Biochemist: The target is a transcription regulator from Staphylococcaceae, or possibly one domain of it: MISFGQMTRVEIEKYIAETREKMRKAEMMGIENEYRVLERQALIAECYLVDLSQIEKGKIYKVISNEDLFFKVDYLKGVFAWGFFIGGDHHEEAIPVSMLQLNKRKK

The starting nanobody is: EVQLVESGGGVVQPGGSLRLSCAASGFTINGQDMAWYRQAAGIERELIASISAVGNTFYVDSVKGRFTISRDNSENTMYLQMNSLRAEDTGLYYCARRDWFSGLPAYWGQGTLVTVSS

Backbone model:
Amino acid sequence: MISFGQMTRVEIEKYIAETREKMRKAEMMGIENEYRVLERQALIAECYLVDLSQIEKGKIYKVISNEDLFFKVDYLKGVFAWGFFIGGDHHEEAIPVSMLQLNKRKK
Amino acid sequence: EVQLVESGGGVVQPGGSLRLSCAASGFTINGQDMAWYRQAAGIERELIASISAVGNTFYVDSVKGRFTISRDNSENTMYLQMNSLRAEDTGLYYCARRDWFSGLPAYWGQGTLVTVSS
Repeated sequence: MISFGQMTRVEIEKYIAETREKMRKAEMMGIENEYRVLERQALIAECYLVDLSQIEKGKIYKVISNEDLFFKVDYLKGVFAWGFFIGGDHHEEAIPVSMLQLNKRKK
Repeated sequence: EVQLVESGGGVVQPGGSLRLSCAASGFTINGQDMAWYRQAAGIERELIASISAVGNTFYVDSVKGRFTISRDNSENTMYLQMNSLRAEDTGLYYCARRDWFSGLPAYWGQGTLVTVSS
């Protein structure tokens, strides 16, 4: 079992890079199940690089997706944002915080 | 209540095209792990295409370049555009919502029949 909370930022970044390379290989070999497992693992690992204090309760965020999708955050539980997708039936759902497009200021 | 309803199946000549629809209710289809499966007579359902929660698509080799999966959040509907249809594409087509963490299908539609007649 991988515990991202015990890894340094550099170790998490290396894990993500290696996982994405494995995703490319799984896609090329047509192994869908492995591709999706790796995709989920990368998304969860990315949560541990997110500054959770930048996530504001009640705020609507664009979802990092190939699709036009927005999510309103009600609260955080661990590395998951709980809330609902805009335009849906307002059923409460959880998504990894790494799926939220957070604003970054230039330094 | 989660529901999936497929439509758009029918009889088509080899080389023809069909567009299948999977209308979802009880959840927002964009943001979920969704997939198309097909079942030919006498065999188990097989995965043919999927679209992840973040919109990444995957196709099995037998349909790559001929089939395109997409979805439209405004209609809460997933589509399968099937071009250059072949006799071996004949079967019952199902859409499924898969559990995010296990990747196993949790909800299925009733299926829509596609017949490619020679």

Where do they meet?

Structural biologist: The nanobody covers a helical stretch of the target from E27 to L43, the loop around N66, and nearby residues including F80, E93 and M99. Numbering is sequential along each chain, with no antibody scheme. All structures and binding outcomes here are computed, and none has experimental support.

Biochemist: In the binder's CDR2, F58 lies against target E27, G30, I31, E32 and Y35. Is F58S likely to hurt the interaction?

Structural biologist: Yes, it is predicted to hurt badly. The mutant has no reliable placement on the target, so I cannot describe new contacts. Serine is probably far too small to replace the ring. The starting design remains our template, the best so far.

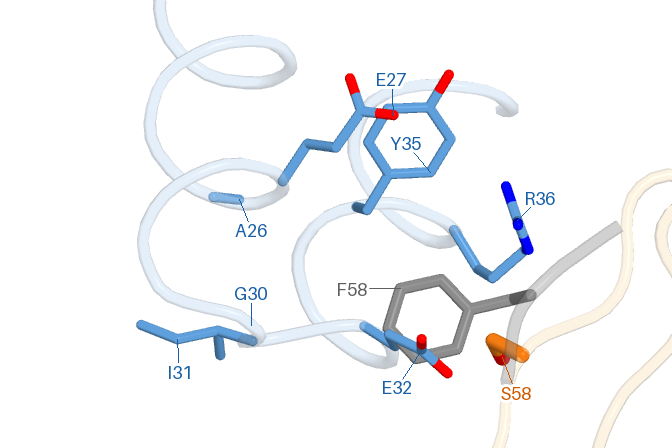
Binder F58S beside target E27, G30, I31, E32 and Y35, with the old side chain gray, the new one orange and target residues blue. In every panel, a dashed line is a polar contact in that particular model; the text goes by what most predictions agree on, which may be fewer bonds.

Biochemist: N30 in CDR1 hydrogen-bonds to target E67 and rests on L69. Will the target be bound less tightly after N30S?

Structural biologist: No, about equally tightly in the prediction. Serine keeps the L69 contact without bonding to E67, suggesting that bond is dispensable. The template stays.

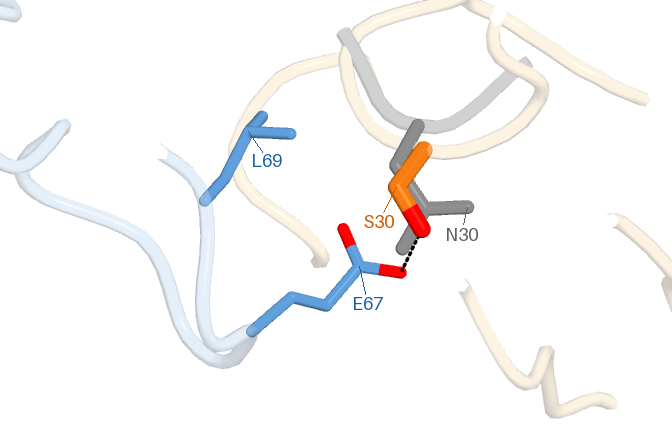
Binder N30S beside target E67 and L69.

Biochemist: N56 in CDR2 hydrogen-bonds to target E39 and N66, and through its backbone to R36. How does N56G affect the favourability of binding?

Structural biologist: Predicted favourability goes down, so N56 stays. Glycine retains only the backbone bond. Binder S50 also loses its backbone bond to R36, S52 its bond to E39, and V54 its contact with target M99. The asparagine may help organize the whole loop.

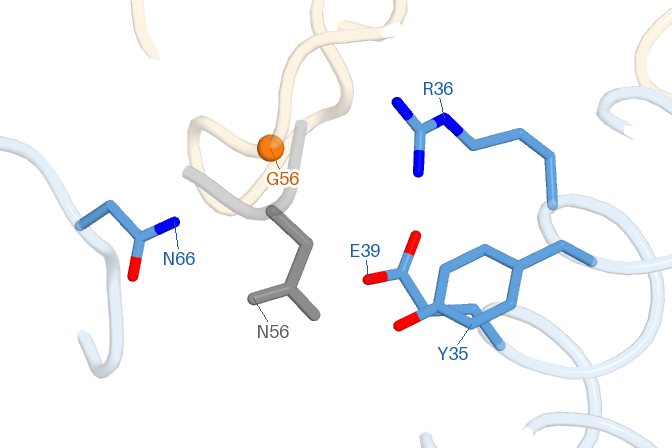
Binder N56G among target Y35, R36, E39 and N66.

Biochemist: R98 in CDR3 forms a salt bridge with target E32 but sits near the similarly charged R36. How would you classify binding after R98S?

Structural biologist: Decreased, by prediction. Serine only grazes target R36 and R40, while contacts shift in both other CDRs. The salt bridge apparently outweighs the repulsion, and the template keeps arginine.

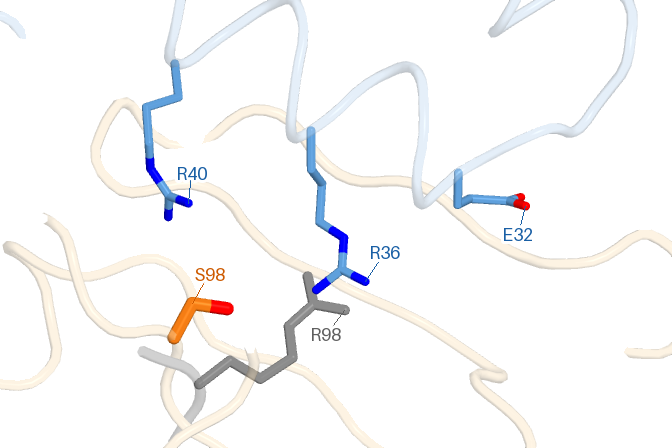
Binder R98S near target E32, R36 and R40.

Biochemist: T28 in CDR1 sits against target F85. Is T28I likely to harm the interaction?

Structural biologist: No, it is predicted to help. Isoleucine contacts target F85, G87 and G88, probably burying more nonpolar surface. Elsewhere, binder N73 gains a bond to the target's D68 backbone and W100 reaches target I44, although CDR2 gives up some contacts. T28I enters the template.

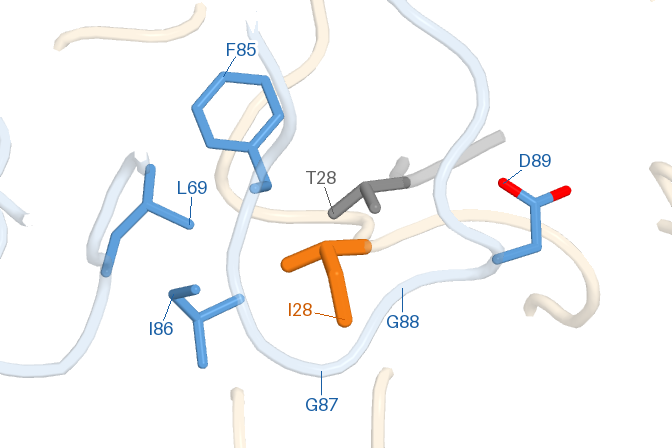
Binder T28I beside target L69, F85, G87 and G88.

Biochemist: W100 in CDR3 now lies against target R40, I44 and P96, with its backbone bonded to R40. Will W100L loosen binding?

Structural biologist: Yes, modelled binding is looser. Leucine preserves the backbone bond but loses the packing, presumably because it cannot span the surface that tryptophan covers. W100 stays.

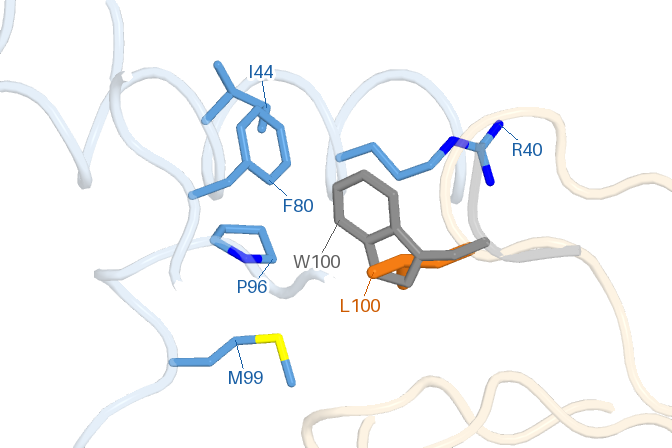
Binder W100L near target R40, I44 and P96.

Biochemist: In this template, binder N30 simply rests on target L69. What does N30G do to the favourability of binding?

Structural biologist: It goes up in the prediction, and N30G joins the template. Glycine scarcely reaches L69, and binder N73 loses its bond to target D68, so contacts do not explain the gain. Perhaps glycine allows CDR1 a more comfortable backbone conformation.

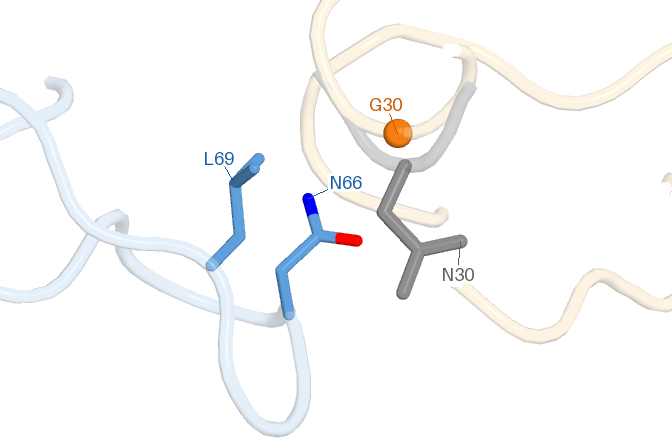
Binder N30G beside target N66 and L69.

Biochemist: Binder F58 still meets target E27, G30, I31, E32 and Y35. Does F58L leave binding increased, decreased or unchanged?

Structural biologist: Greatly decreased, as modelled. Leucine touches E27, E32 and Y35 but misses the target's G30 and I31. Hydrophobicity alone seems insufficient without the ring's reach and flat shape. The template keeps F58.

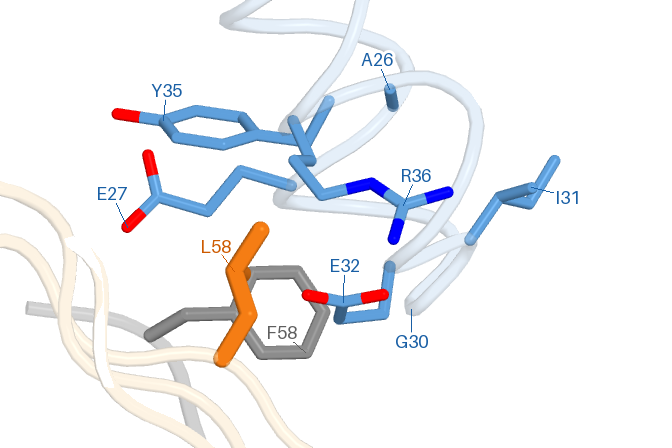
Binder F58L among target E27, G30, I31, E32 and Y35.

Biochemist: The binder's G30 only brushes target L69. Would G30Y hurt the interaction?

Structural biologist: Yes, the predicted damage is large. Tyrosine lies against target E67 and L69, but binder V54 loses contact with target I64. A bulky residue here may disturb how the loops settle, despite touching more of the target. Glycine stays.

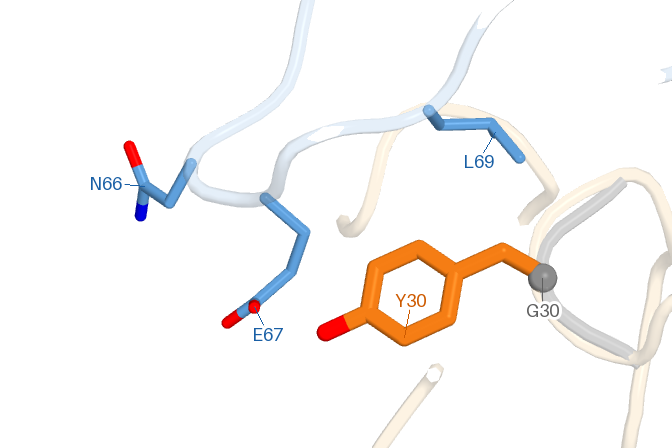
Binder G30Y beside target N66, E67 and L69.

Biochemist: G26 in CDR1 makes glancing contact with target D89. Will the target be held less tightly after G26R?

Structural biologist: No, the expected strength is about the same. Arginine also just skims D89 and forms no salt bridge, so opposite charges seem to offer little at this edge. The template is unchanged.

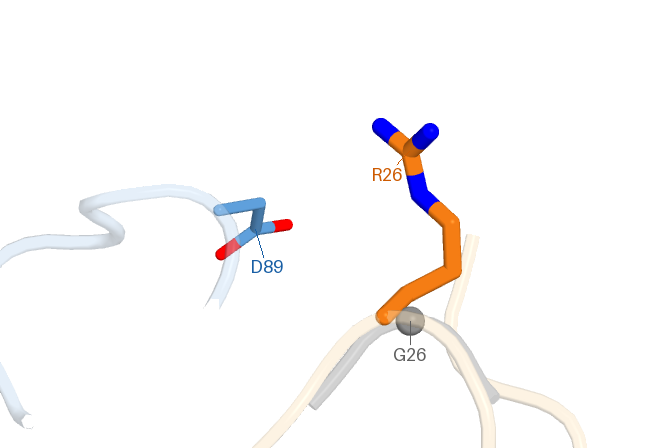
Binder G26R near target D89.

Biochemist: V54 in CDR2 nestles against target L43, I64 and M99. How does V54I affect the thermodynamics of binding?

Structural biologist: Computed favourability is essentially unaffected. Isoleucine keeps those contacts and adds target E39. Valine probably covers the hydrophobic patch well enough already, and it stays.

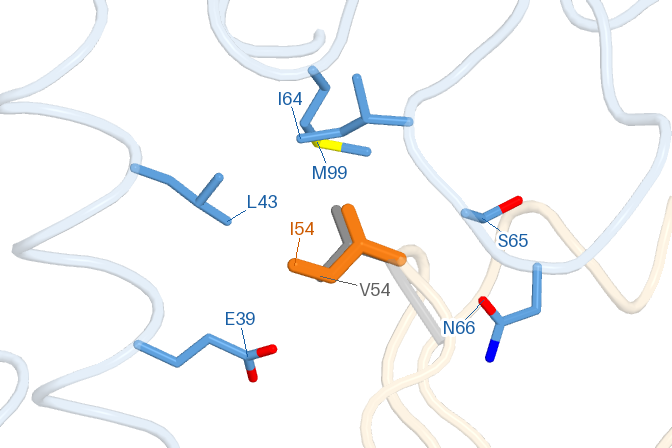
Binder V54I among target E39, L43, I64 and M99.

Biochemist: F58Y adds a hydroxyl to the binder ring that contacts target E27, G30, I31, E32 and Y35. How do you classify its effect?

Structural biologist: Predicted binding is sharply decreased. Tyrosine hydrogen-bonds to the backbone of target G30 and I31, but packing against I31 disappears, as does binder V54's contact with target I64. Accommodating the hydroxyl may shift the ring, and the new bonds may not repay the cost of shedding water. F58 remains.

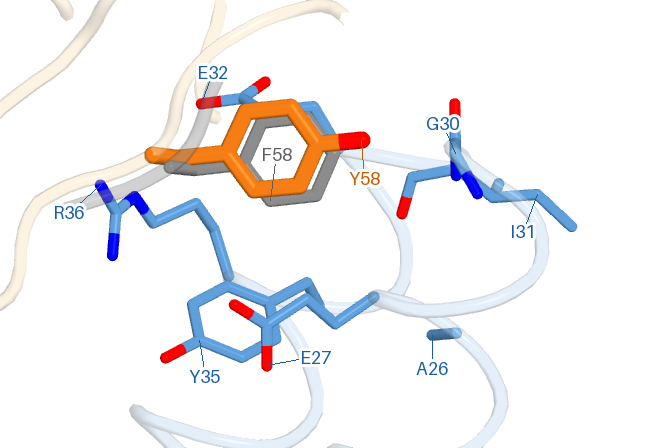
Binder F58Y beside target E27, G30, I31, E32 and Y35.

Biochemist: A53 in CDR2 hardly reaches target M99. Is A53I likely to weaken the interaction?

Structural biologist: No, it is expected to strengthen it. Isoleucine presses against M99, and its backbone bonds to target N66. Binder G30 and N73 also gain bonds to N66, while binder I28 meets target L69. Filling the space beside methionine plausibly seats the neighbouring loops better. A53I goes into the template.

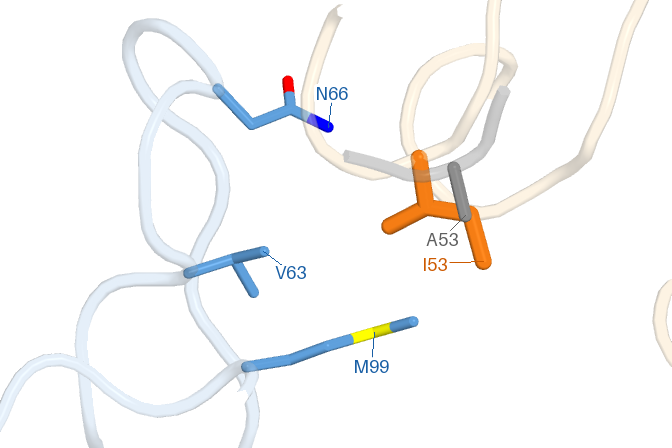
Binder A53I near target V63, N66 and M99.

Biochemist: Binder W100 now contacts target R40, P96 and M99, still with its backbone bond to R40. Will binding be less tight after W100F?

Structural biologist: Yes, less tight in the prediction. Phenylalanine touches target R40, L43 and M99, but loses P96 and the backbone bond. As with leucine, a smaller side chain seems unable to replace the broad indole. Tryptophan stays.

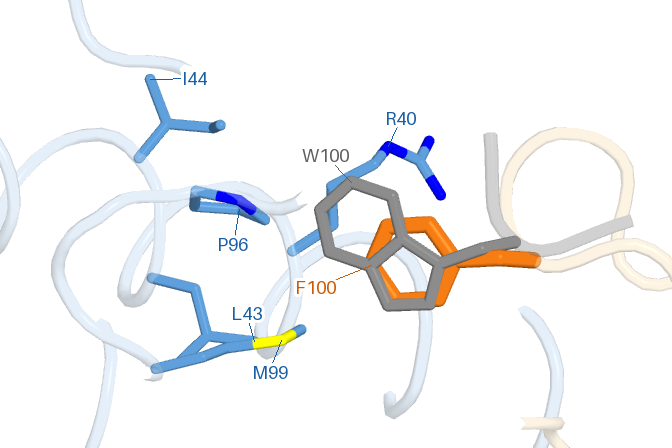
Binder W100F among target R40, L43, P96 and M99.

Biochemist: Binder I53 leans on target M99 and bonds through its backbone to N66. How does favourability respond to I53F?

Structural biologist: It is predicted to fall. Phenylalanine keeps both interactions and binder N56 gains contact with target Y35, but binder V54 loses target I64 and W100 loses M99. The ring may crowd its neighbours. The template retains isoleucine.

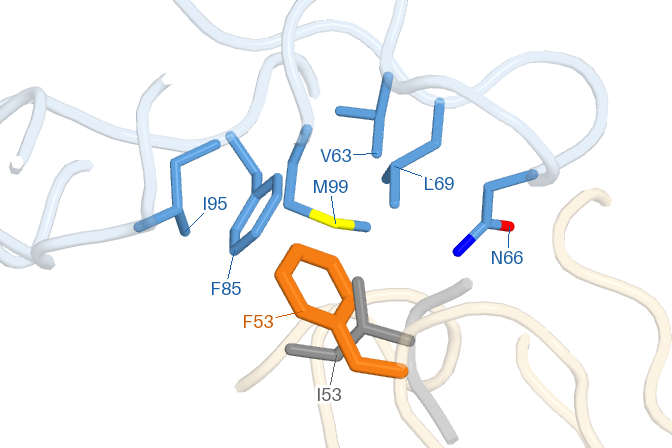
Binder I53F near target V63, N66, L69, F85 and M99.

Biochemist: S52 in CDR2 hydrogen-bonds to target E39. Is binding increased, decreased or unchanged by S52E?

Structural biologist: Strongly decreased, according to the prediction. The new glutamate sits against E39, bringing negative charges together, and binder S50 and N56 lose their bonds to target R36. Repulsion and added bulk probably disrupt this polar network. Serine stays.

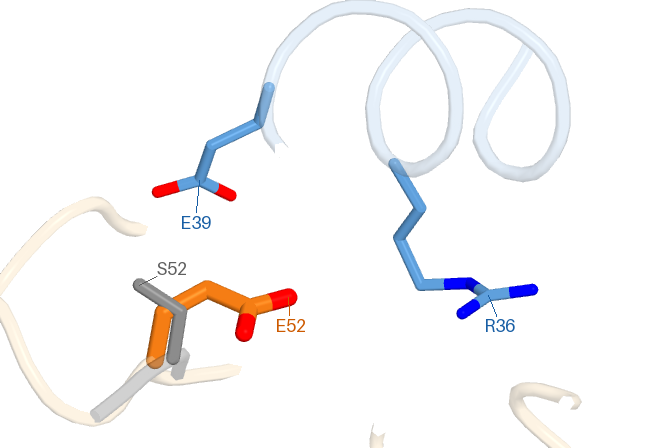
Binder S52E beside target R36 and E39.

Biochemist: Q32 in CDR1 hydrogen-bonds to target E93. Is Q32Y likely to hurt?

Structural biologist: No, the predicted interaction stays about the same. Tyrosine bonds to E93 and also lies against it. Binder W100 gains contact with target L43, but binder D33 comes near the similarly charged target E39, so gains and costs may cancel. The template keeps glutamine.

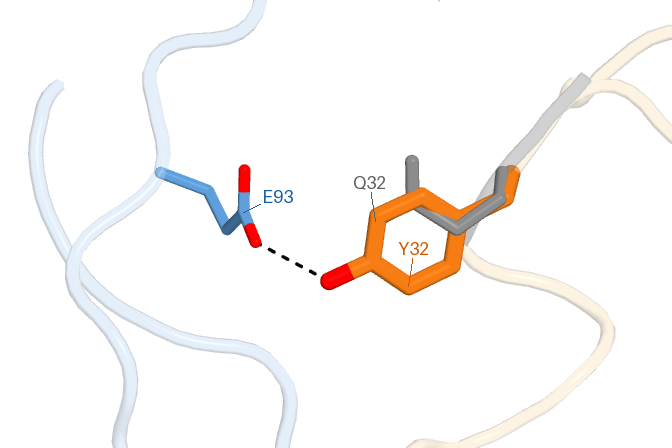
Binder Q32Y beside target E93.

Biochemist: Which design comes out best overall?

Structural biologist: The template carrying T28I, N30G and A53I, whose predicted binding is far better than the start's, with a confidently modelled interface: EVQLVESGGGVVQPGGSLRLSCAASGFIIGGQDMAWYRQAAGIERELIASISIVGNTFYVDSVKGRFTISRDNSENTMYLQMNSLRAEDTGLYYCARRDWFSGLPAYWGQGTLVTVSS

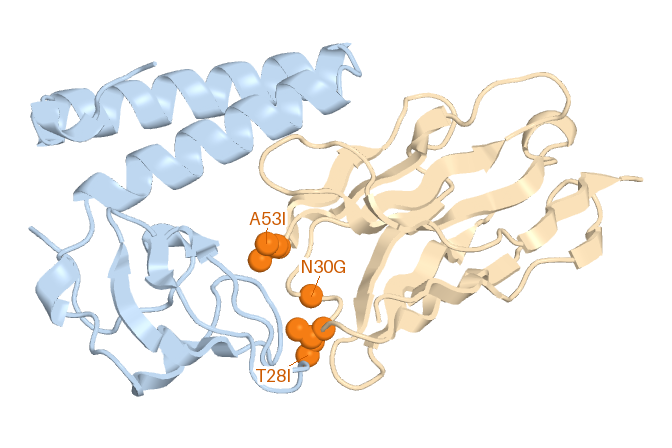
The final complex, with the target pale blue, the binder pale orange and the changes T28I, N30G and A53I as orange spheres.

Biochemist: What does this target want from a binder?

Structural biologist: The predictions favour two closely fitted aromatic anchors. Binder position 58 needs phenylalanine against the target's E27 to Y35 stretch, where serine, leucine and tyrosine all fare far worse. Position 100 does better with tryptophan, spanning target R40, P96 and M99, than with leucine or phenylalanine.

They also favour a matched polar network: binder S50, S52 and N56 supply small, neutral partners for the charged patch of target E32, R36 and E39, while binder R98 pairs with E32. Around it, isoleucine suits binder position 53 beside target M99, and position 28, which ends up against target L69. Binder position 54 accepts valine or isoleucine, and position 30 does best with glycine. The changes tried at binder 26 and 32 make little difference.

The predictions argue against a negative charge facing target E39, against stripping the side chains from binder N56 or R98, and against bulky rings at binder 30 or 53.